Fitting a nanobody to a TfoX N-terminal domain

How do you bind a surface that is both oily and charged? Our target, a TfoX N-terminal domain-containing protein from the Parcubacteria group, presents strands and loops where aromatic and aliphatic side chains mix with basic ones. A binder has to cover nonpolar surface without stranding polar groups away from water. Every structure and outcome here is computed rather than measured.

Here is the target: MSTSAEYTDYVLDQLSSLGVIHTSKMFGGVLLIIYGTQLGVIIEDILYFKVTAPELQTKLQTQGSQQFTYTRKDKEEPVVIKNWWSVPEEILEDRDKVVDLANITLGREDL

And here is the starting nanobody: QVQLVESGGGLVQPGRSLRLSCAASGYDDGLDLMAWYRQAPGKQRELVASILDDGSTNYADSVKGRFTISRDNGKNTVYLQMNSLKPEDTAVYYCNVNLGDYWGQGTQVTVSS

Modelled complex:
Amino acid sequence: MSTSAEYTDYVLDQLSSLGVIHTSKMFGGVLLIIYGTQLGVIIEDILYFKVTAPELQTKLQTQGSQQFTYTRKDKEEPVVIKNWWSVPEEILEDRDKVVDLANITLGREDL
Amino acid sequence: QVQLVESGGGLVQPGRSLRLSCAASGYDDGLDLMAWYRQAPGKQRELVASILDDGSTNYADSVKGRFTISRDNGKNTVYLQMNSLKPEDTAVYYCNVNLGDYWGQGTQVTVSS
Repeated sequence: MSTSAEYTDYVLDQLSSLGVIHTSKMFGGVLLIIYGTQLGVIIEDILYFKVTAPELQTKLQTQGSQQFTYTRKDKEEPVVIKNWWSVPEEILEDRDKVVDLANITLGREDL
Repeated sequence: QVQLVESGGGLVQPGRSLRLSCAASGYDDGLDLMAWYRQAPGKQRELVASILDDGSTNYADSVKGRFTISRDNGKNTVYLQMNSLKPEDTAVYYCNVNLGDYWGQGTQVTVSS
């Protein structure tokens, strides 16, 4: 289970106007931190943002976003990490849209 | 509501050890991922170690071999055993659950001769 350097570089480029994003390895993925705040995580070439506002979660769901899940060794049902939601490809591909979303999740802008 | 309470910090000499604890309460969801972060004066908060509920661990390069993260799932508690402490380990240490927005007050670790 891994995240490609090419995908990570692509994501960082799309988010570059936010400022300096620090990365840390995390279980075969990449944690993204900006100004000491957890912005997102990349797992298996999927970007997730921390989305806590229910209104925003609902909007993202209509655009194909899904909660982050992983499979435990001893359980059939996946574990859902409640507040981490995938960034839809349509949003990620549009630099203005993905930066706007990031700023909302960071509390810099309102919905 | 959710609470995170860190403890176990203190002032110690280089080469000594400390054991940090963090109790999580008020969570409706599982405590699937627990982690320790630290923030030194003038620096960003950084990930130190993390542990999944299946026991899988991850460490920052600067602490590998010296720090050990562990958890007691029955008590919703995560621990950080910090051995061979160095002055550069001086920071406020925070725990975090499920990469969440909630942060406790942290616990100060100061390593100084």

Numbering runs sequentially along each chain, without antibody conventions. We compare each candidate with the current lead, the best design so far.

1. We begin with L33K in CDR1 and T57S in CDR2, and modeling suggests that the binder loses a great deal of affinity. In the lead, Leu33 rests on target Phe27, which Thr57 only grazes. The candidate cannot be placed reliably, so charge beside that ring is only a possible cause. We keep the starting design.

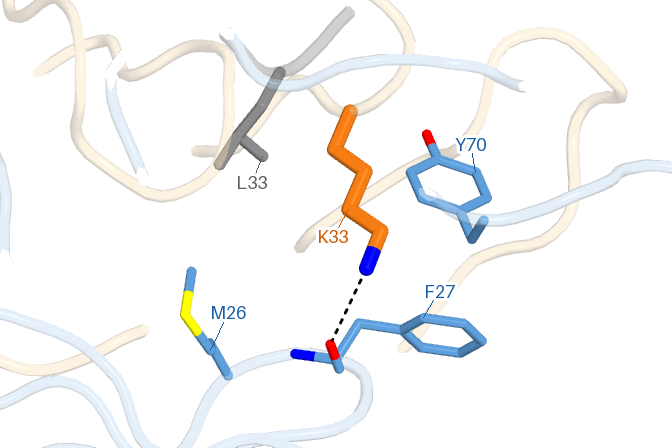
L33K near target Met26, Phe27 and Tyr70, with the old side chain gray, the new one orange and target residues blue. These views use one predicted model apiece and draw its polar contacts as dashes; the text counts only contacts that most of the models share.

2. With L33F and, in CDR3, D101Y, predicted recognition of the target is far poorer. We have replaced both the leucine against target Phe27 and the aspartate that forms a salt bridge with target Lys50. No dependable pose emerges, and either substitution could be responsible. Neither stays.

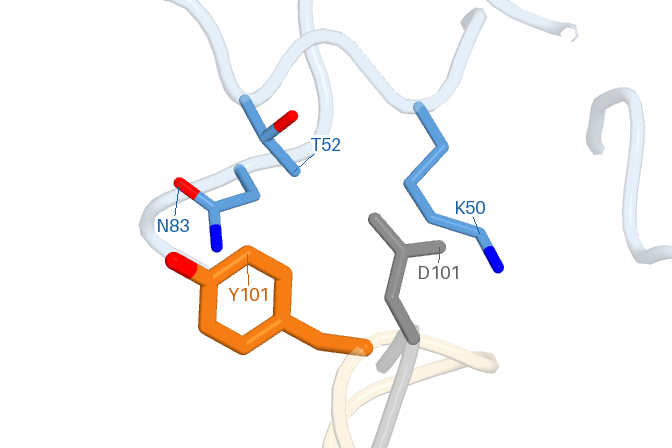
D101Y, laid onto the earlier pose, near target Lys50, Thr52 and Asn83.

3. Once L52V is made in CDR2, the modeled interaction is undermined. Binder Leu52 also leans on target Phe27. Valine is one carbon shorter and may not reach, although its placement is uncertain. Leucine stays.

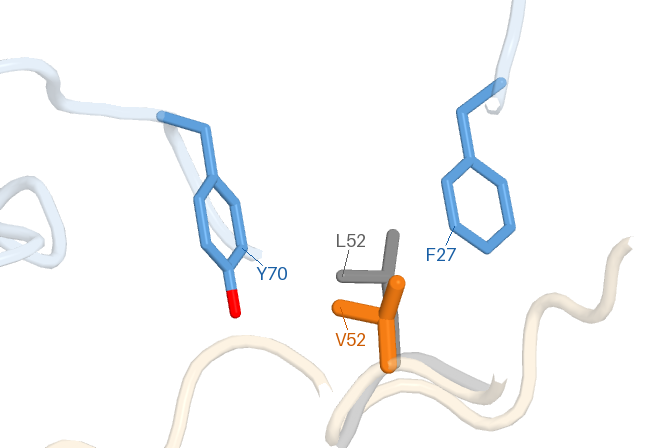
L52V, laid onto the earlier pose, near target Phe27 and Tyr70.

4. So here's the deal with D32L in CDR1 plus N98G in CDR3: this candidate is predicted to bind far worse. Binder Asp32 lies against target Val79, while Asn98 just brushes target Ile81 and Trp84. Glycine may loosen the loop, but without a trustworthy pose the contacts offer no explanation. We drop both.

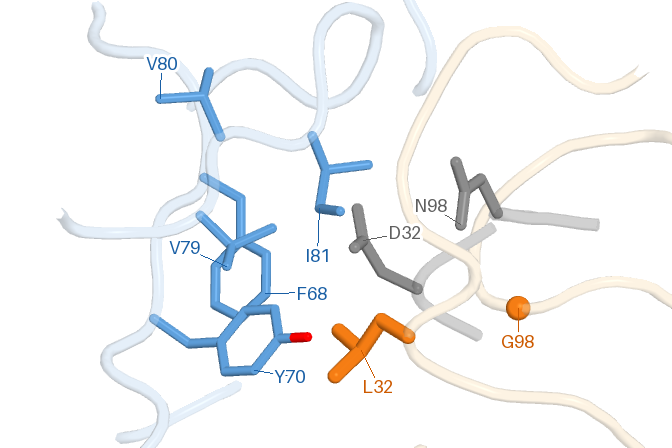
D32L and N98G, with target Phe68, Tyr70, Val79 and Ile81.

5. L33V with D101N is worth a look, because it impairs predicted binding. Valine shortens the side chain that meets target Phe27, and asparagine removes the charge paired with target Lys50. Either loss could matter, and the new arrangement is unresolved. The lead stands.

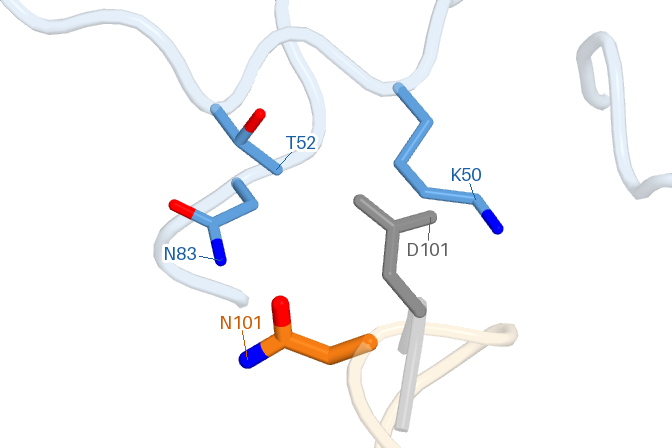
D101N, laid onto the earlier pose, near target Lys50, Thr52 and Asn83.

6. Following L99T in CDR3, the binder is expected to bind less tightly. Its Leu99 nestles among target Met26, Gln38 and Trp84. A small, polar threonine plausibly fills that space less well, though we have no firm pose to check. We retain leucine.

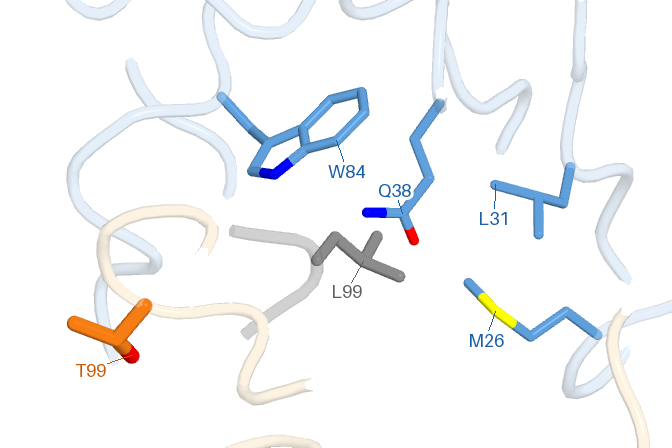
L99T, laid onto the earlier pose, among target Met26, Leu31, Gln38 and Trp84.

7. Upon N58Y in CDR2, modeling suggests a large loss of affinity. Binder Asn58 hydrogen-bonds to the backbone of target Lys25 and touches target Phe27. The candidate has no reliable placement, but perhaps a bulky ring cannot fit so near that backbone. The lead is unchanged.

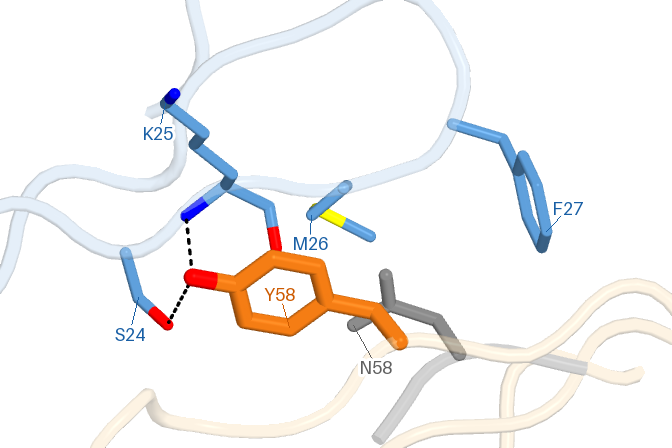
N58Y beside target Ser24, Lys25, Met26 and Phe27.

8. With G30S and D32F, both in CDR1, predicted recognition is better. Where Gly30 has no steady partner, Ser30 hydrogen-bonds to target Tyr70. Binder position 32 trades target Val79 for a cluster of Phe68, Tyr70, Ile81 and Trp84, a natural home for an aromatic ring. Binder Asp28 and Asp29 gain polar contacts with target Lys82, while some CDR2 packing on target Phe27 disappears. This comparison cannot divide the credit, and both substitutions enter the current lead.

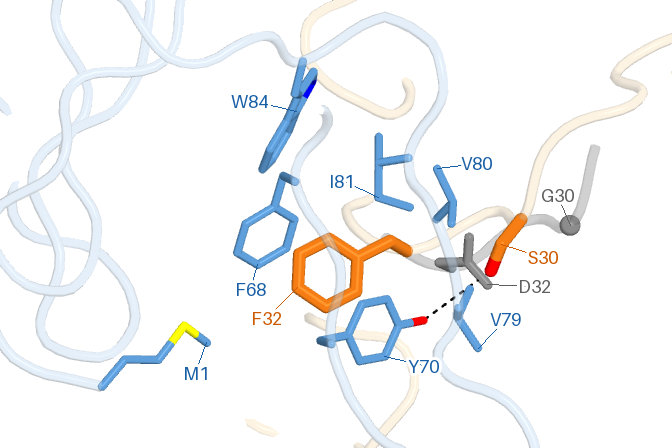
G30S and D32F, with target Phe68, Tyr70, Val79, Ile81 and Trp84.

9. Once D53Y is made in CDR2, the modeled interaction stays about as strong as in the lead. Binder Asp53 hydrogen-bonds to target Tyr70 and pairs with the charge of target Arg72; tyrosine lies against both and hydrogen-bonds to the arginine. The pose shifts, taking binder Asp29 from target Lys82 toward Arg72 and Lys75. Gains and losses seem to cancel, and the lead stays.

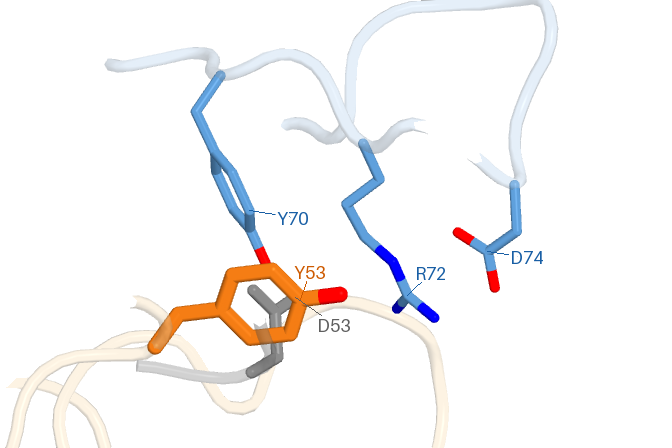
D53Y beside target Tyr70, Arg72 and Asp74.

10. Here's the deal with F32D: it is predicted to bind worse. The restored aspartate forms a salt bridge with target Arg72 and touches Val79, but gives up the aromatic cluster. Because binder Ser30 remains, this isolates position 32, and suggests that burying the ring is worth more than the charge pair. We keep Phe32.

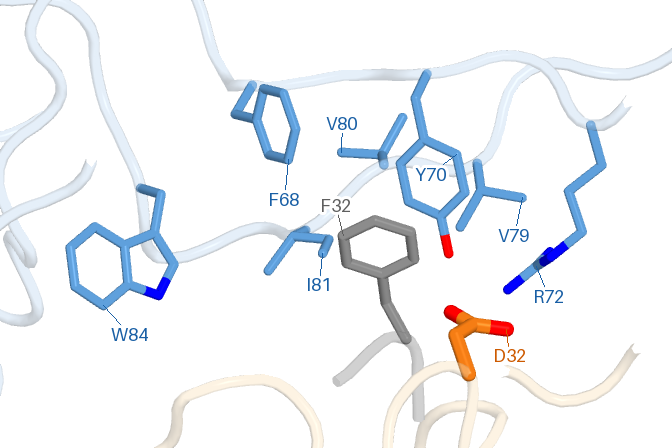
F32D, with target Phe68, Tyr70, Arg72, Val79 and Trp84.

11. F32K with N96L in CDR3 deserves a look, because it weakens computed binding. Lys32 runs along target Tyr70, Val79 and Ile81 but misses Phe68 and Trp84. Binder position 96 exchanges a hydrogen bond to target Gln38 for contact with Met26, and the pose moves. Either substitution may be costly, and neither is kept.

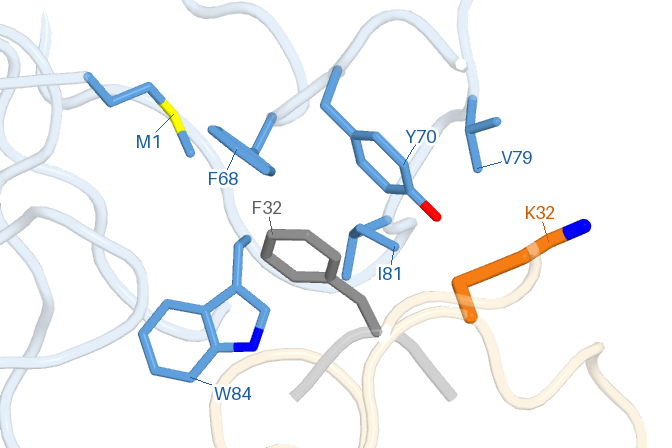
F32K, with target Phe68, Tyr70, Val79, Ile81 and Trp84.

12. Following D53E, the binder is expected to bind about as tightly as the current lead. The longer acid preserves the hydrogen bond to target Tyr70 and the salt bridge with target Arg72, which may be why little changes. It is not carried forward.

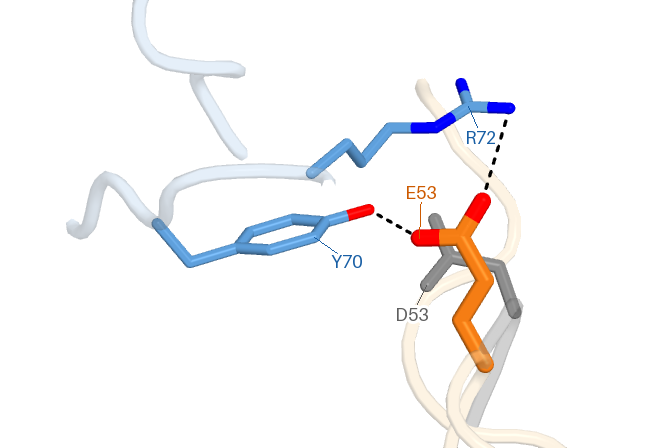
D53E beside target Tyr70 and Arg72.

13. Upon N58G, modeling suggests that the binder gains affinity. Glycine surrenders the hydrogen bond to the backbone of target Lys25 and hardly meets the target. Yet binder Ser50 now settles against target Met26, and the backbone of binder Leu99 regains a hydrogen bond to target Lys50. Recalling the tyrosine tried here, we can infer that less bulk lets neighbors seat better. This becomes the current lead.

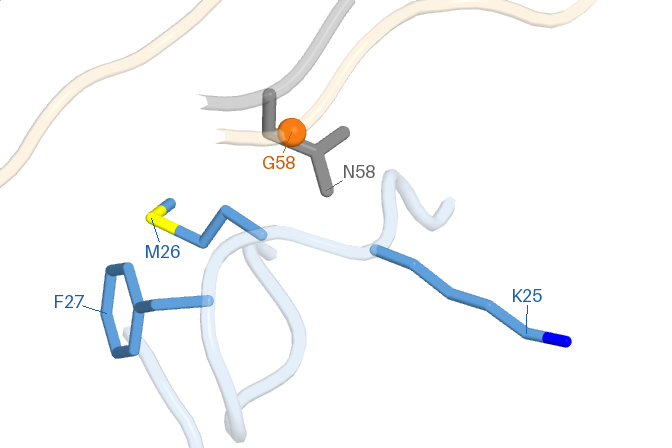
N58G beside target Lys25, Met26 and Phe27.

14. With L33F and D53Y, predicted recognition is poorer. Phe33 keeps the leucine's contacts with target Met26 and Trp84 and adds Leu31. Tyr53 rests against target Tyr70 and Arg72 without the aspartate's hydrogen bond. Elsewhere, binder Ser30, Ser50 and Asn98 lose contacts. Crowding at position 33 is plausible but not isolated, and we keep the lead.

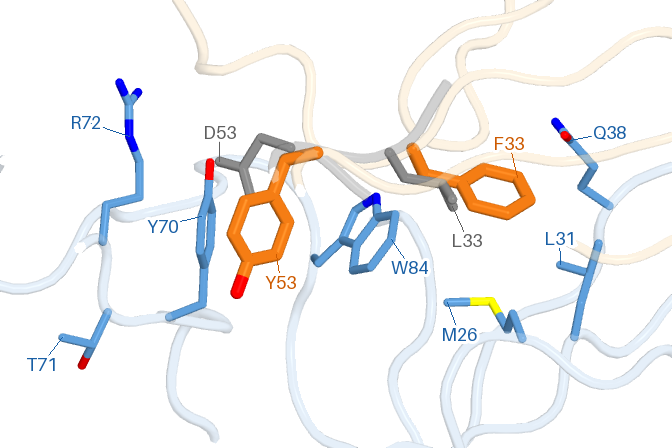
L33F and D53Y, with target Met26, Leu31, Tyr70, Arg72 and Trp84.

15. Once D53Y is made together with G100S in CDR3, the modeled interaction is strengthened. Tyr53 lies against target Tyr70 and Arg72, hydrogen-bonding to the latter where aspartate bonds to the former. Ser100 loses the glycine's backbone hydrogen bond to target Gln38 and only skims the surface. Meanwhile binder Ser50, Leu52 and Ser56 gain contacts with target Ser24, Gly28 and Met26, respectively. Better seating of CDR2 may explain the gain, but the credit belongs to the pair, and both join the current lead.

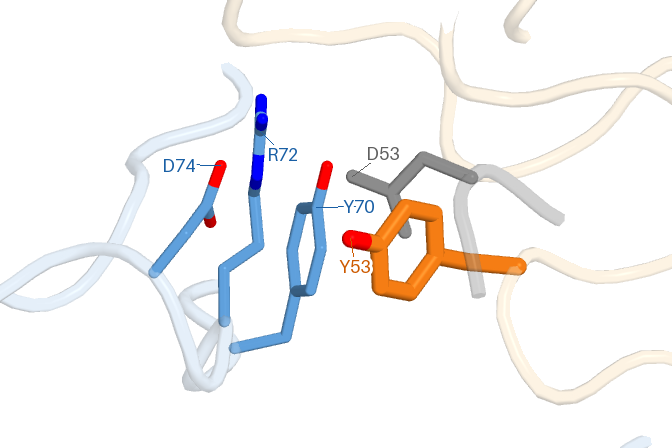
D53Y with target Tyr70, Arg72 and Asp74.

16. And here's the deal with D29Y in CDR1: it is predicted to bind far worse. In the lead, Asp29 forms salt bridges with target Arg72 and Lys75, whereas tyrosine scarcely reaches the arginine. Binder Leu47 and Ser50 lose contacts too, suggesting that the charge helps hold the wider interface in place. Aspartate stays.

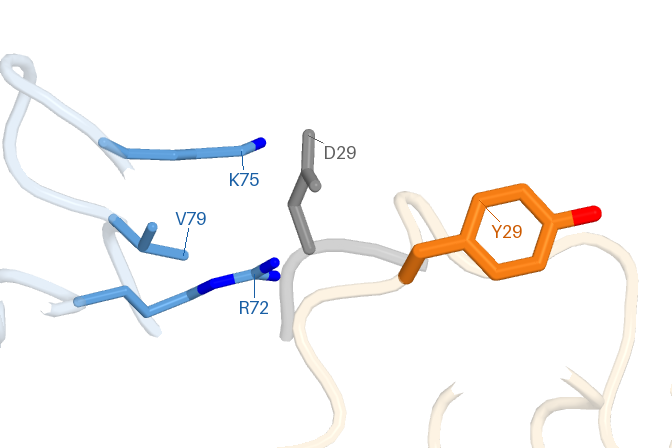
D29Y near target Arg72, Lys75 and Val79.

The best design overall is candidate 15, which carries G30S, D32F, D53Y, N58G and G100S. It is predicted to bind far better than the start, with a confidently modeled interface.

Its sequence is: QVQLVESGGGLVQPGRSLRLSCAASGYDDSLFLMAWYRQAPGKQRELVASILYDGSTGYADSVKGRFTISRDNGKNTVYLQMNSLKPEDTAVYYCNVNLSDYWGQGTQVTVSS

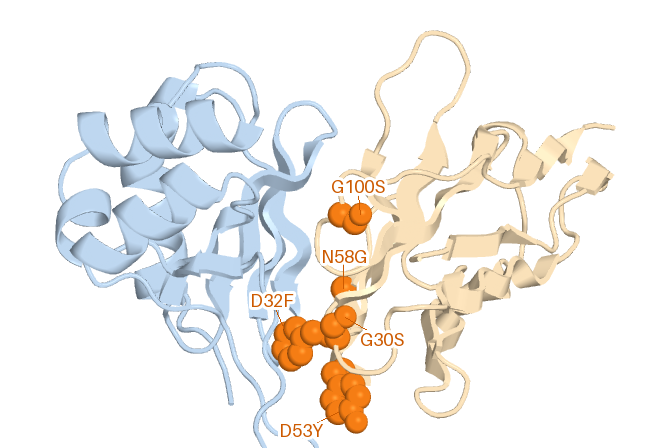
The whole final complex, with the target pale blue, the binder pale orange and side chains that differ from the start as orange spheres.

So what does this target want? The predictions favor a nonpolar center flanked by complementary charges. Binder Phe32 sits among target Ile43, Phe68, Tyr70, Ile81 and Trp84, binder Leu33 and Leu99 share that tryptophan, and binder Leu52 covers target Met26. They favor an acid at binder position 29, facing target Arg72 and Lys75, and probably at 101, facing target Lys50, although that one is never changed alone. Binder Tyr37 and Asn96 supply hydrogen bonds to target Gln38. On the binder, position 58 does best with glycine among the residues tried, while 53 accepts either acid or tyrosine, with tyrosine ahead only alongside Ser100.

The predictions argue against charge at binder position 32, tyrosine at 29 or 58, and shorter side chains at 52 or 99. They also counsel caution with Leu33, since every candidate replacing it fares worse, though always in company with another substitution.